# Editing a nanobody against ribosomal protein bS20

The target is bS20, a protein of the small ribosomal subunit, from the Patescibacteria group.

Target sequence: MPITKSAKKALRQNKRRRQRNLRQLNAMREIIKKIRKLVDENKKAAEGEPRQGREEALKLLPQAYKVIDKTAKIGVIKRNNAARKKSRLTKLISRGSSETAPKQS

The site is a mostly helical surface that combines nonpolar patches with charged and polar side chains and ends in a loop. The binder is a nanobody of 117 residues.

Starting sequence: EVQLVESGGGLVQPGGSLRLSCVGSGRNYRPAIMGWYRQAPGQEPEFLARIVGLSYTEYADSVKGRFTISRDLAKSTVYLQMDYLKPEDTAVYYCNALTYSSPEDAWGQGTQVTVSS

Backbone model:
């Protein structure tokens, strides 16, 4: 069967959609990776060194939420997956908070 | 330097409600993540709720549907509305803030909540 004009148009549209989806997925992965790297650098900071990693990660977090939500909005990931990713990022940045809680005497 | 002050704790009957407040202050007070934790005697601290920026909230399963976190940016205050309180909610409740201006968490001194007949 030869490919119809409608089938050729569908193939072009699918290719464009795949490229947009990949760009969005990569953008999401990169901002998550950047936040994780910043948090890891903060953990490795020696005593007396600047602890800028958490501060920089916190500044990126609103953008990370927007990118994750957009990735779910266009259907690249499911909404529950987006919620899990946001929760994991927030927990990562907040990790260790319970260890610094005031001690009761 | 950042200071957090909790208030609103007290004694309440089962099924009752309380609203906790946490007022933040300090020269460079700019909280990015604010949260509530609690610790009952003999227990480890338990995460309850957090708010990120203006609108993203998360809750522990144990309090979801009963507790609501919110914030008032103009008053530098975060709230924990606690409804349908149970005796097992009895604990010291702590406010926590992660700020852009400090590498360490800010904590309040805690406020006691007692749910008893």
């Amino acid at each position: 069967m030869p490919i119809t004009k409608s089938a050729k148009k569908a193939l072009r549209q699918n290719k464009r959609r795949r490229q947009r989806n990949l760009r969005q997925l990569n953008a999401m992965r990169e901002i998550i990776k950047k936040i994780r790297k910043l948090v890891d650098e903060n953990k490795k900071a020696a005593e007396g060194e600047p602890r800028q990693g958490r501060e920089e990660a916190l500044k990126l977090l609103p953008q990370a939420y927007k990118v994750i939500d957009k990735t779910a909005k266009i259907g690249v990931i499911k909404r529950n997956n987006a919620a899990r990713k946001k929760s994991r990022l927030t927990k990562l940045i907040s990790r260790g908070s319970s260890e610094t809680a005031p001690k009761q005497s | 330097e950042v200071q957090l002050v909790e208030s609103g704790g007290g004694l309440v009957q089962p099924g009752g409600s309380l609203r906790l407040s946490c007022v933040g202050s300090g020269r460079n007070y700019r909280p990015a993540i604010m949260g509530w934790y609690r610790q009952a005697p003999g227990q480890e601290p338990e995460f309850l709720a957090r708010i990120v920026g203006l609108s993203y909230t998360e809750y522990a399963d144990s309090v979801k549907g009963r507790f609501t976190i919110s914030r008032d940016l103009a008053k530098s205050t975060v709230y924990l509305q606690m409804d349908y309180l149970k005796p097992e909610d009895t604990a010291v409740y702590y406010c926590n803030a992660l700020t852009y201006s400090s590498p360490e968490d800010a904590w309040g001194q805690g406020t006691q909540v007692t749910v008893s007949s």

Residues are numbered sequentially along each chain, without an antibody numbering scheme. All structures and outcomes here are computed, not measured. Each variant edits the running best, initially the starting nanobody, and is compared with it.

## 1. What follows from changing glutamate 58 to lysine, threonine 99 to arginine and glutamate 104 to tyrosine?

Predicted affinity falls, and the edits are dropped. The binder's Glu58, in CDR2, had hydrogen-bonded to target Ser87 and rested against Thr90, while the two CDR3 positions only grazed the target. The variant has no reliable placement. Reversing a charge near the target's Lys86 and Lys91 may be costly, but that edit is not isolated.

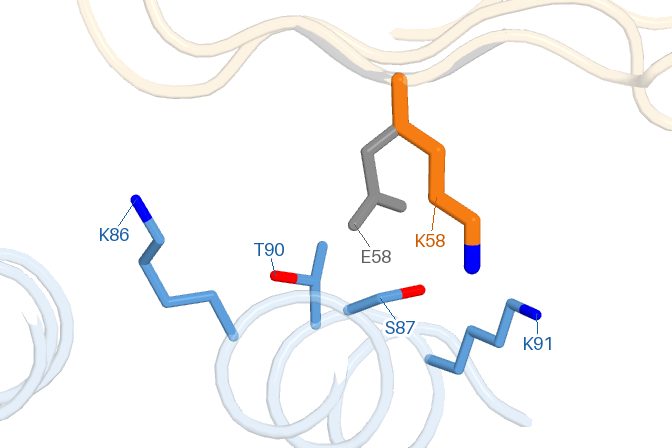
Glutamate 58 to lysine, laid onto the earlier pose near target Ser87 and Thr90, with the old side chain gray, the new one orange and target residues blue. The close-ups each come from a single predicted structure, whose polar contacts are dashed; a bond that most other predictions lack is treated as absent in the text.

## 2. What happens on changing tyrosine 56 to arginine?

Predicted binding is about the same, so tyrosine stays. In this CDR2 position, arginine keeps the ring's contacts with target Tyr65 and Lys86 and adds a hydrogen bond to the Ala83 backbone. Its long side chain apparently substitutes for the ring, with no net gain from the bond.

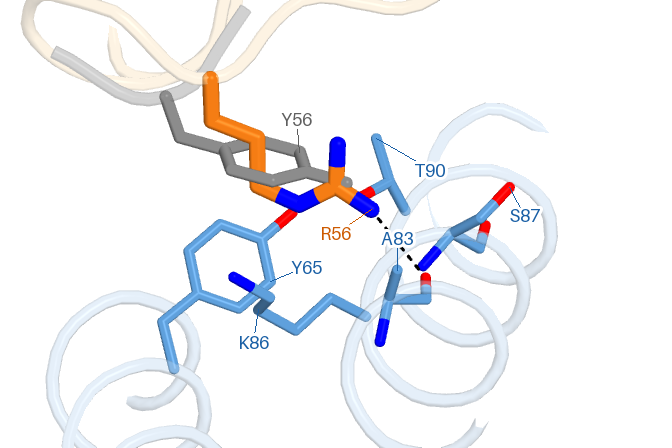
Tyrosine 56 to arginine beside target Tyr65, Ala83 and Lys86.

## 3. How does the binder fare with glycine 53 to leucine, tyrosine 100 to phenylalanine and glutamate 104 to arginine?

It is predicted to bind far better and becomes the running best. In CDR2, Gly53 had no stable contact, whereas leucine covers target Leu61, Pro62 and Tyr65. In CDR3, Phe100 keeps target Leu58 and Lys59 and adds Pro62, while position 104 stays peripheral. The binder's Leu98 also reaches target Leu58. Burying more nonpolar surface is a plausible explanation, though the edits share the credit.

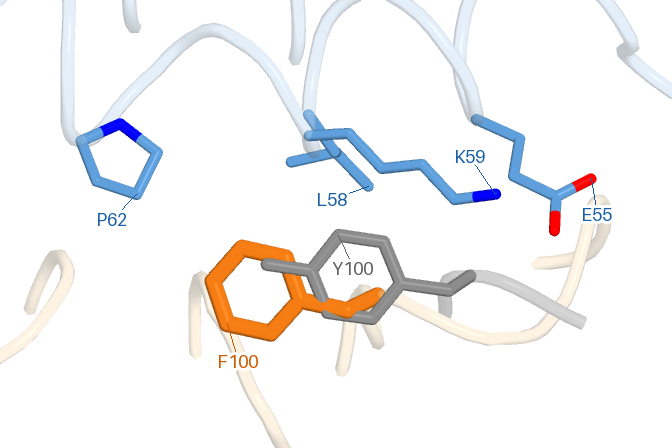
Tyrosine 100 to phenylalanine beside target Leu58, Lys59 and Pro62.

## 4. What comes of valine 52 to alanine, tyrosine 56 to tryptophan and aspartate 105 to alanine?

The variant is much less likely to bind, by the model, and is discarded. The binder's Val52 and Tyr56 had met target Tyr65, with Val52 also touching Thr90. Its Asp105, in CDR3, had formed a salt bridge with target Arg54 and a hydrogen bond with Ser97. Alanine can make neither of those bonds, but with no dependable structure the cause remains uncertain.

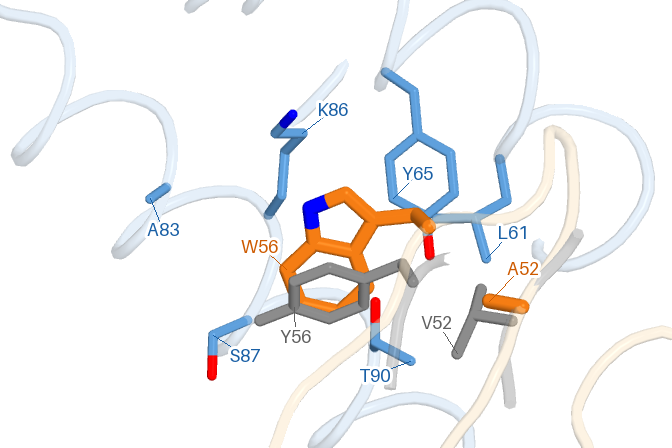
Tyrosine 56 to tryptophan and valine 52 to alanine near target Tyr65, Lys86 and Thr90.

## 5. What is the effect of proline 103 to glycine?

The edit is expected to help and is carried forward. Proline in CDR3 lay against target Pro50 and Arg51; glycine instead makes a backbone hydrogen bond to target Arg54. The binder's Phe100 loses target Lys59. Glycine's flexibility may let the loop settle more comfortably, since the bond, which the starting proline also made, need not be the whole explanation.

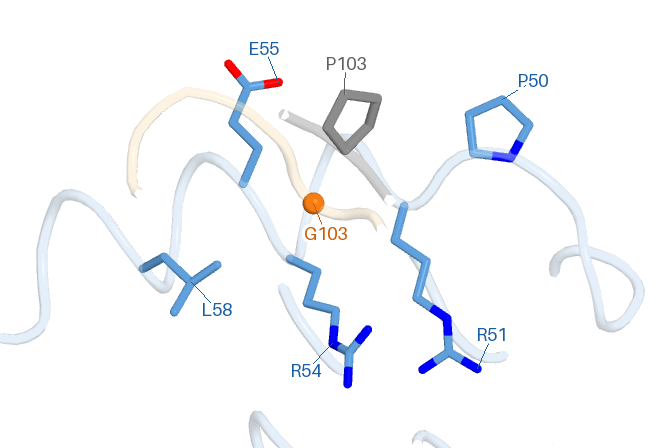
Proline 103 to glycine near target Pro50, Arg51 and Arg54.

## 6. What results from leucine 54 to lysine, tyrosine 56 to phenylalanine, leucine 98 to valine and threonine 99 to leucine?

Predicted affinity rises, and all four edits join the running best. Phe56 retains target Tyr65 and Ser87 and adds Ala83 and Lys86, perhaps fitting more closely without the hydroxyl. Val98 keeps target Arg54 and Leu58, while binder positions 54 and 99 contribute little contact before or after. The gain, which cannot be assigned to one edit, comes although the binder's Ile33 loses target Leu58 and Leu61 and its Asp105 loses a hydrogen bond to Thr100.

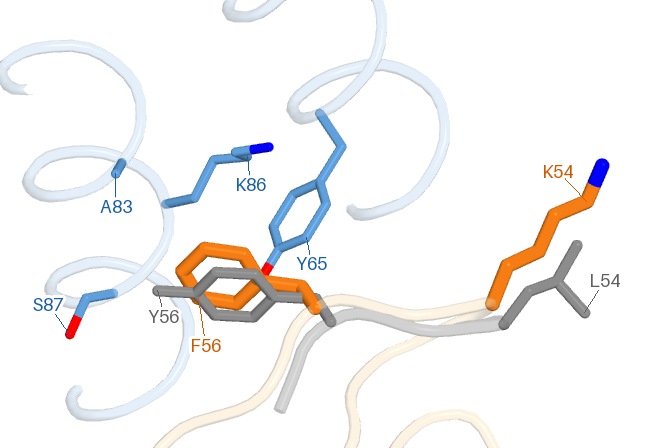
Tyrosine 56 to phenylalanine and leucine 54 to lysine near target Tyr65, Ala83, Lys86 and Ser87.

## 7. What do phenylalanine 56 to tyrosine, glycine 103 to alanine and arginine 104 to methionine do?

They are computed to be strongly unfavorable and are not kept. Tyr56 hydrogen-bonds to the target's Ala83 backbone but loses Ser87. Ala103 shifts its backbone bond from target Arg54 to Arg51, and Met104 makes no lasting contact. The binder's Val98 also leaves target Arg54, suggesting that CDR3 is displaced.

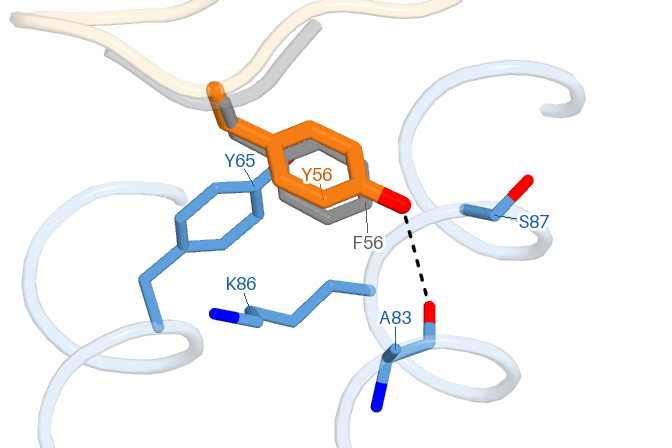
Phenylalanine 56 to tyrosine beside target Tyr65, Ala83, Lys86 and Ser87.

## 8. What about valine 98 to leucine?

Predicted affinity is essentially unchanged, and valine stays. Both side chains touch target Arg54 and Leu58, and the binder's Ile33, in CDR1, regains target Leu58 and Leu61 without evident benefit. Either aliphatic residue seems adequate, so the gain in variant 6 probably came from its other edits.

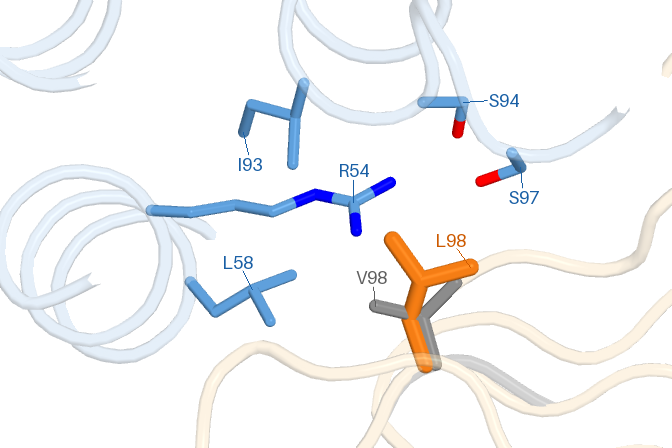
Valine 98 to leucine beside target Arg54 and Leu58.

## 9. How does glycine 103 to arginine turn out?

The variant is predicted to bind worse, so glycine remains. Arginine touches target Pro50, but the backbone bond to Arg54 disappears, and the binder's Asp105 sits less closely against target Ser97. This single edit suggests that the loop accommodates a side chain here poorly.

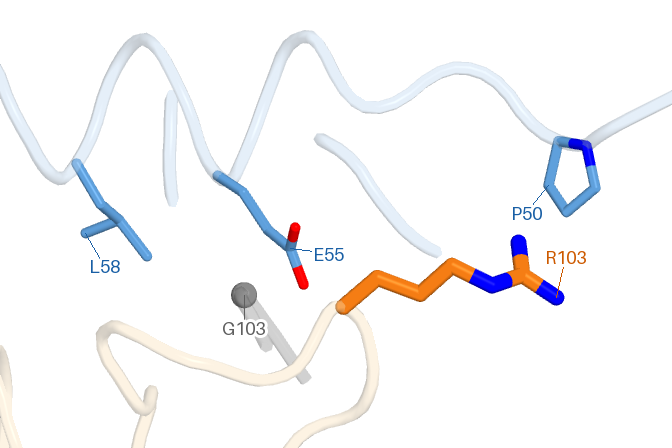
Glycine 103 to arginine near target Pro50, Glu55 and Leu58.

## 10. What follows from phenylalanine 56 to tryptophan, serine 102 to alanine, arginine 104 to proline and aspartate 105 to proline?

Predicted affinity falls sharply, and the running best stands. Trp56 loses target Ala83, while positions 102 and 104 remain marginal. Pro105 still touches target Ser97 but forfeits the hydrogen bond and the Arg54 salt bridge. The binder's Tyr37, Val52 and Val98 also lose contacts. The missing charge and a stiffened CDR3 could both contribute.

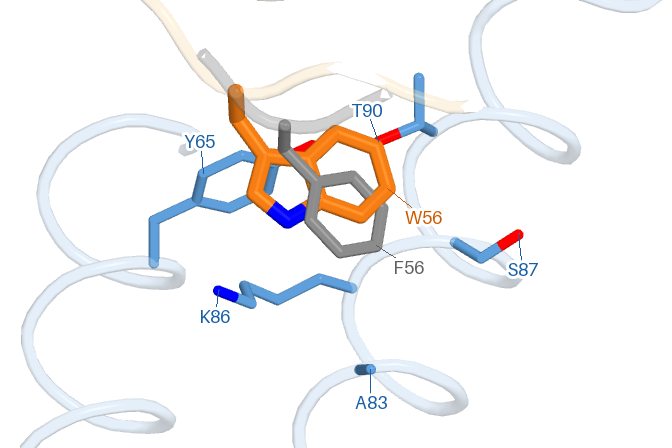
Phenylalanine 56 to tryptophan beside target Tyr65, Ala83, Lys86 and Ser87.

## 11. What happens with leucine 53 to threonine, phenylalanine 56 to leucine, serine 101 to leucine and arginine 104 to tyrosine?

These edits are expected to hurt greatly and are left behind. Thr53, shorter and more polar, gives up target Leu61, Pro62 and Tyr65. Leu56 loses target Ala83, and Leu101, like serine, only brushes Glu55. New contacts, including Tyr104 against target Pro50 and Arg51, apparently cannot compensate for uncovering the nonpolar patch.

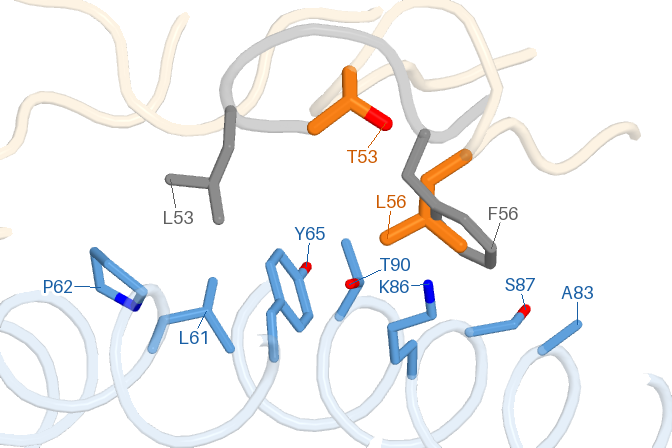
Phenylalanine 56 to leucine and leucine 53 to threonine near target Leu61, Pro62, Tyr65 and Ala83.

## 12. How do valine 52 to leucine, glycine 103 to lysine and aspartate 105 to serine fare?

The variant is predicted to bind far worse and is set aside. The model cannot place it with confidence. Val52 had fitted against target Tyr65 and Thr90, while Gly103 and Asp105 had both engaged target Arg54. Removing a negative charge and adding a positive one near that arginine could be responsible.

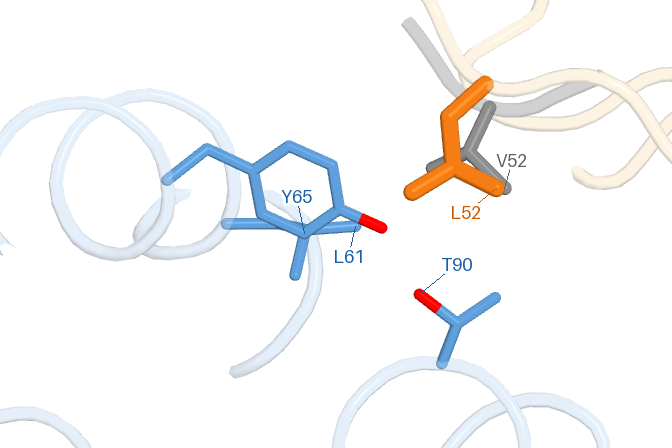
Valine 52 to leucine, laid onto the earlier pose near target Leu61, Tyr65 and Thr90.

## 13. What comes of arginine 50 to valine, phenylalanine 56 to leucine, valine 98 to threonine and aspartate 105 to isoleucine?

Binding is much less likely, by the model, and nothing is retained. No trustworthy arrangement emerges. The binder's Arg50, in CDR2, had only skimmed the target, but the other edits remove the ring at target Tyr65, put a hydroxyl near Leu58 and eliminate the acidic partner of Arg54. Their effects cannot be separated.

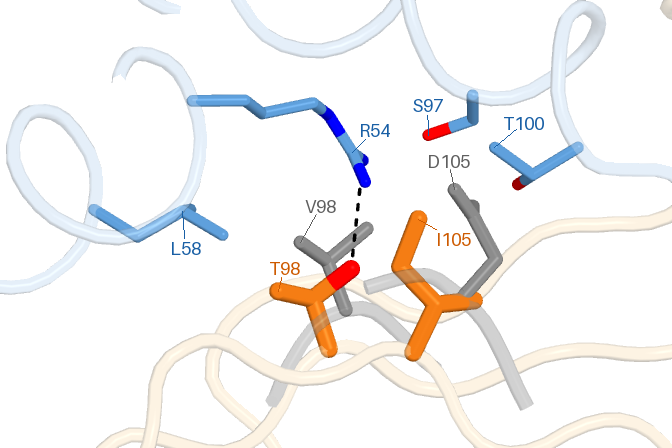
Aspartate 105 to isoleucine and valine 98 to threonine near target Arg54, Leu58 and Ser97.

## 14. What results from phenylalanine 56 to tyrosine, serine 101 to phenylalanine and glycine 103 to glutamate?

The combination is computed to be highly unfavorable and is dropped. Tyr56 again loses target Ser87 while bonding to the Ala83 backbone, and Phe101 reaches target Lys59. Glu103 touches target Arg51, Gln52, Arg54 and Glu55, exchanging the backbone bond with Arg54 for a bond to the Glu55 backbone. It also brings two negative charges together, so repulsion may outweigh the added contact.

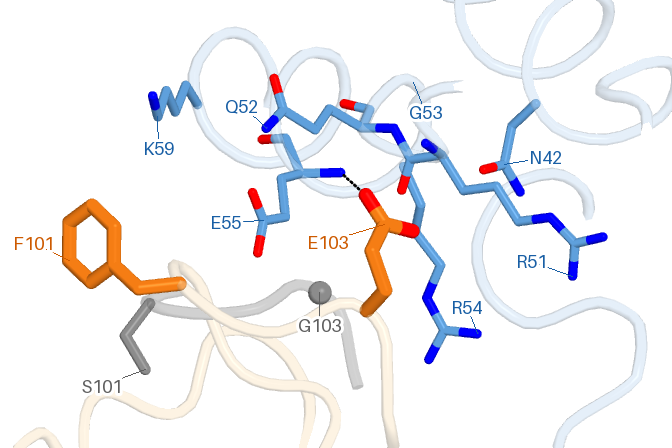
Glycine 103 to glutamate and serine 101 to phenylalanine near target Arg51, Arg54, Glu55 and Lys59.

## 15. What do isoleucine 33 to histidine, leucine 53 to valine, leucine 99 to phenylalanine and arginine 104 to isoleucine do?

Predicted affinity falls steeply, leaving the running best in place. The nanobody docks differently. His33, replacing a loosely engaged isoleucine, hydrogen-bonds to the target's Leu58 backbone. Val53 meets target Thr90 instead of Leu61, Pro62 and Tyr65, while positions 99 and 104 offer little. Valine may be too short for that patch, though the changed pose obscures individual effects.

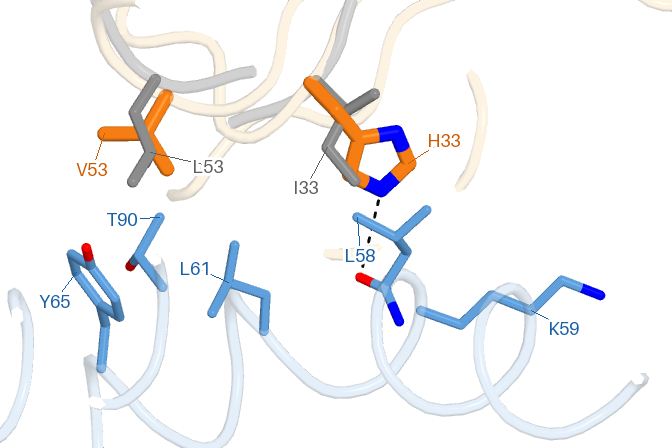
Leucine 53 to valine and isoleucine 33 to histidine, with the old binder laid onto the new pose near target Leu58, Leu61, Tyr65 and Thr90.

## 16. What is the effect of phenylalanine 56 to valine, phenylalanine 100 to tyrosine and serine 102 to isoleucine?

The edits are expected to hurt considerably and are not adopted. Val56 holds only target Tyr65, losing Ala83, Lys86 and Ser87. Tyr100 keeps target Leu58 but loses Pro62, and Ile102 stays at the fringe. The binder's Val98 also leaves target Arg54. Reduced packing in both loops probably explains the decline.

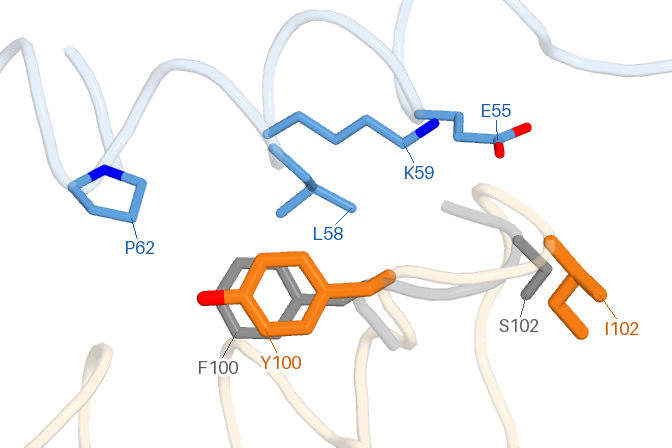
Phenylalanine 100 to tyrosine and serine 102 to isoleucine near target Glu55, Leu58 and Pro62.

## What the predictions favor

The best design is variant 6, which also carries the edits of variants 3 and 5. It is predicted to bind far better than the start, with a confidently modelled interface.

Final sequence: EVQLVESGGGLVQPGGSLRLSCVGSGRNYRPAIMGWYRQAPGQEPEFLARIVLKSFTEYADSVKGRFTISRDLAKSTVYLQMDYLKPEDTAVYYCNAVLFSSGRDAWGQGTQVTVSS

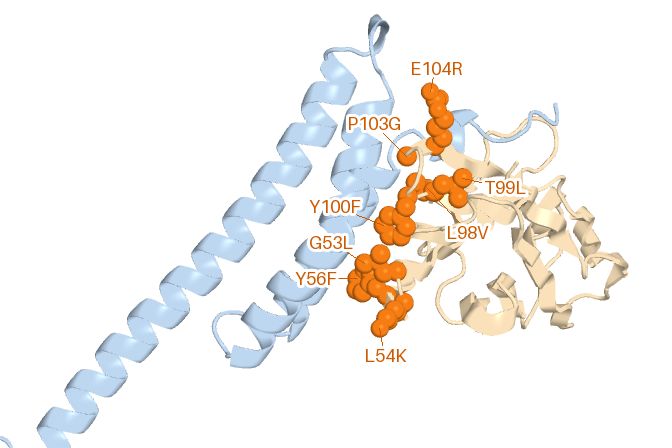
The final complex, with the target pale blue, the binder pale orange and side chains that differ from the start as orange spheres.

The predictions favor nonpolar cover for target Leu58, Leu61, Pro62 and Tyr65, supplied by the binder's Val52, Leu53, Phe100 and either valine or leucine at 98. Binder Phe56 extends that cover toward target Ala83, Lys86 and Ser87. Most of these preferences are inferred from combined edits.

Among polar contacts, they favor binder Asp105 paired with target Arg54 and Ser97, flexible Gly103 with its backbone bond to Arg54, and Glu58 bonded to target Ser87. The framework's Tyr37, Pro45, Tyr94 and Trp107 hold the target's stretch from Ser98 to Pro102, but were never varied.

The changes to avoid, according to these predictions, are shortening binder residues 53 or 56, replacing the acids at 58 or 105, and adding a side chain at 103.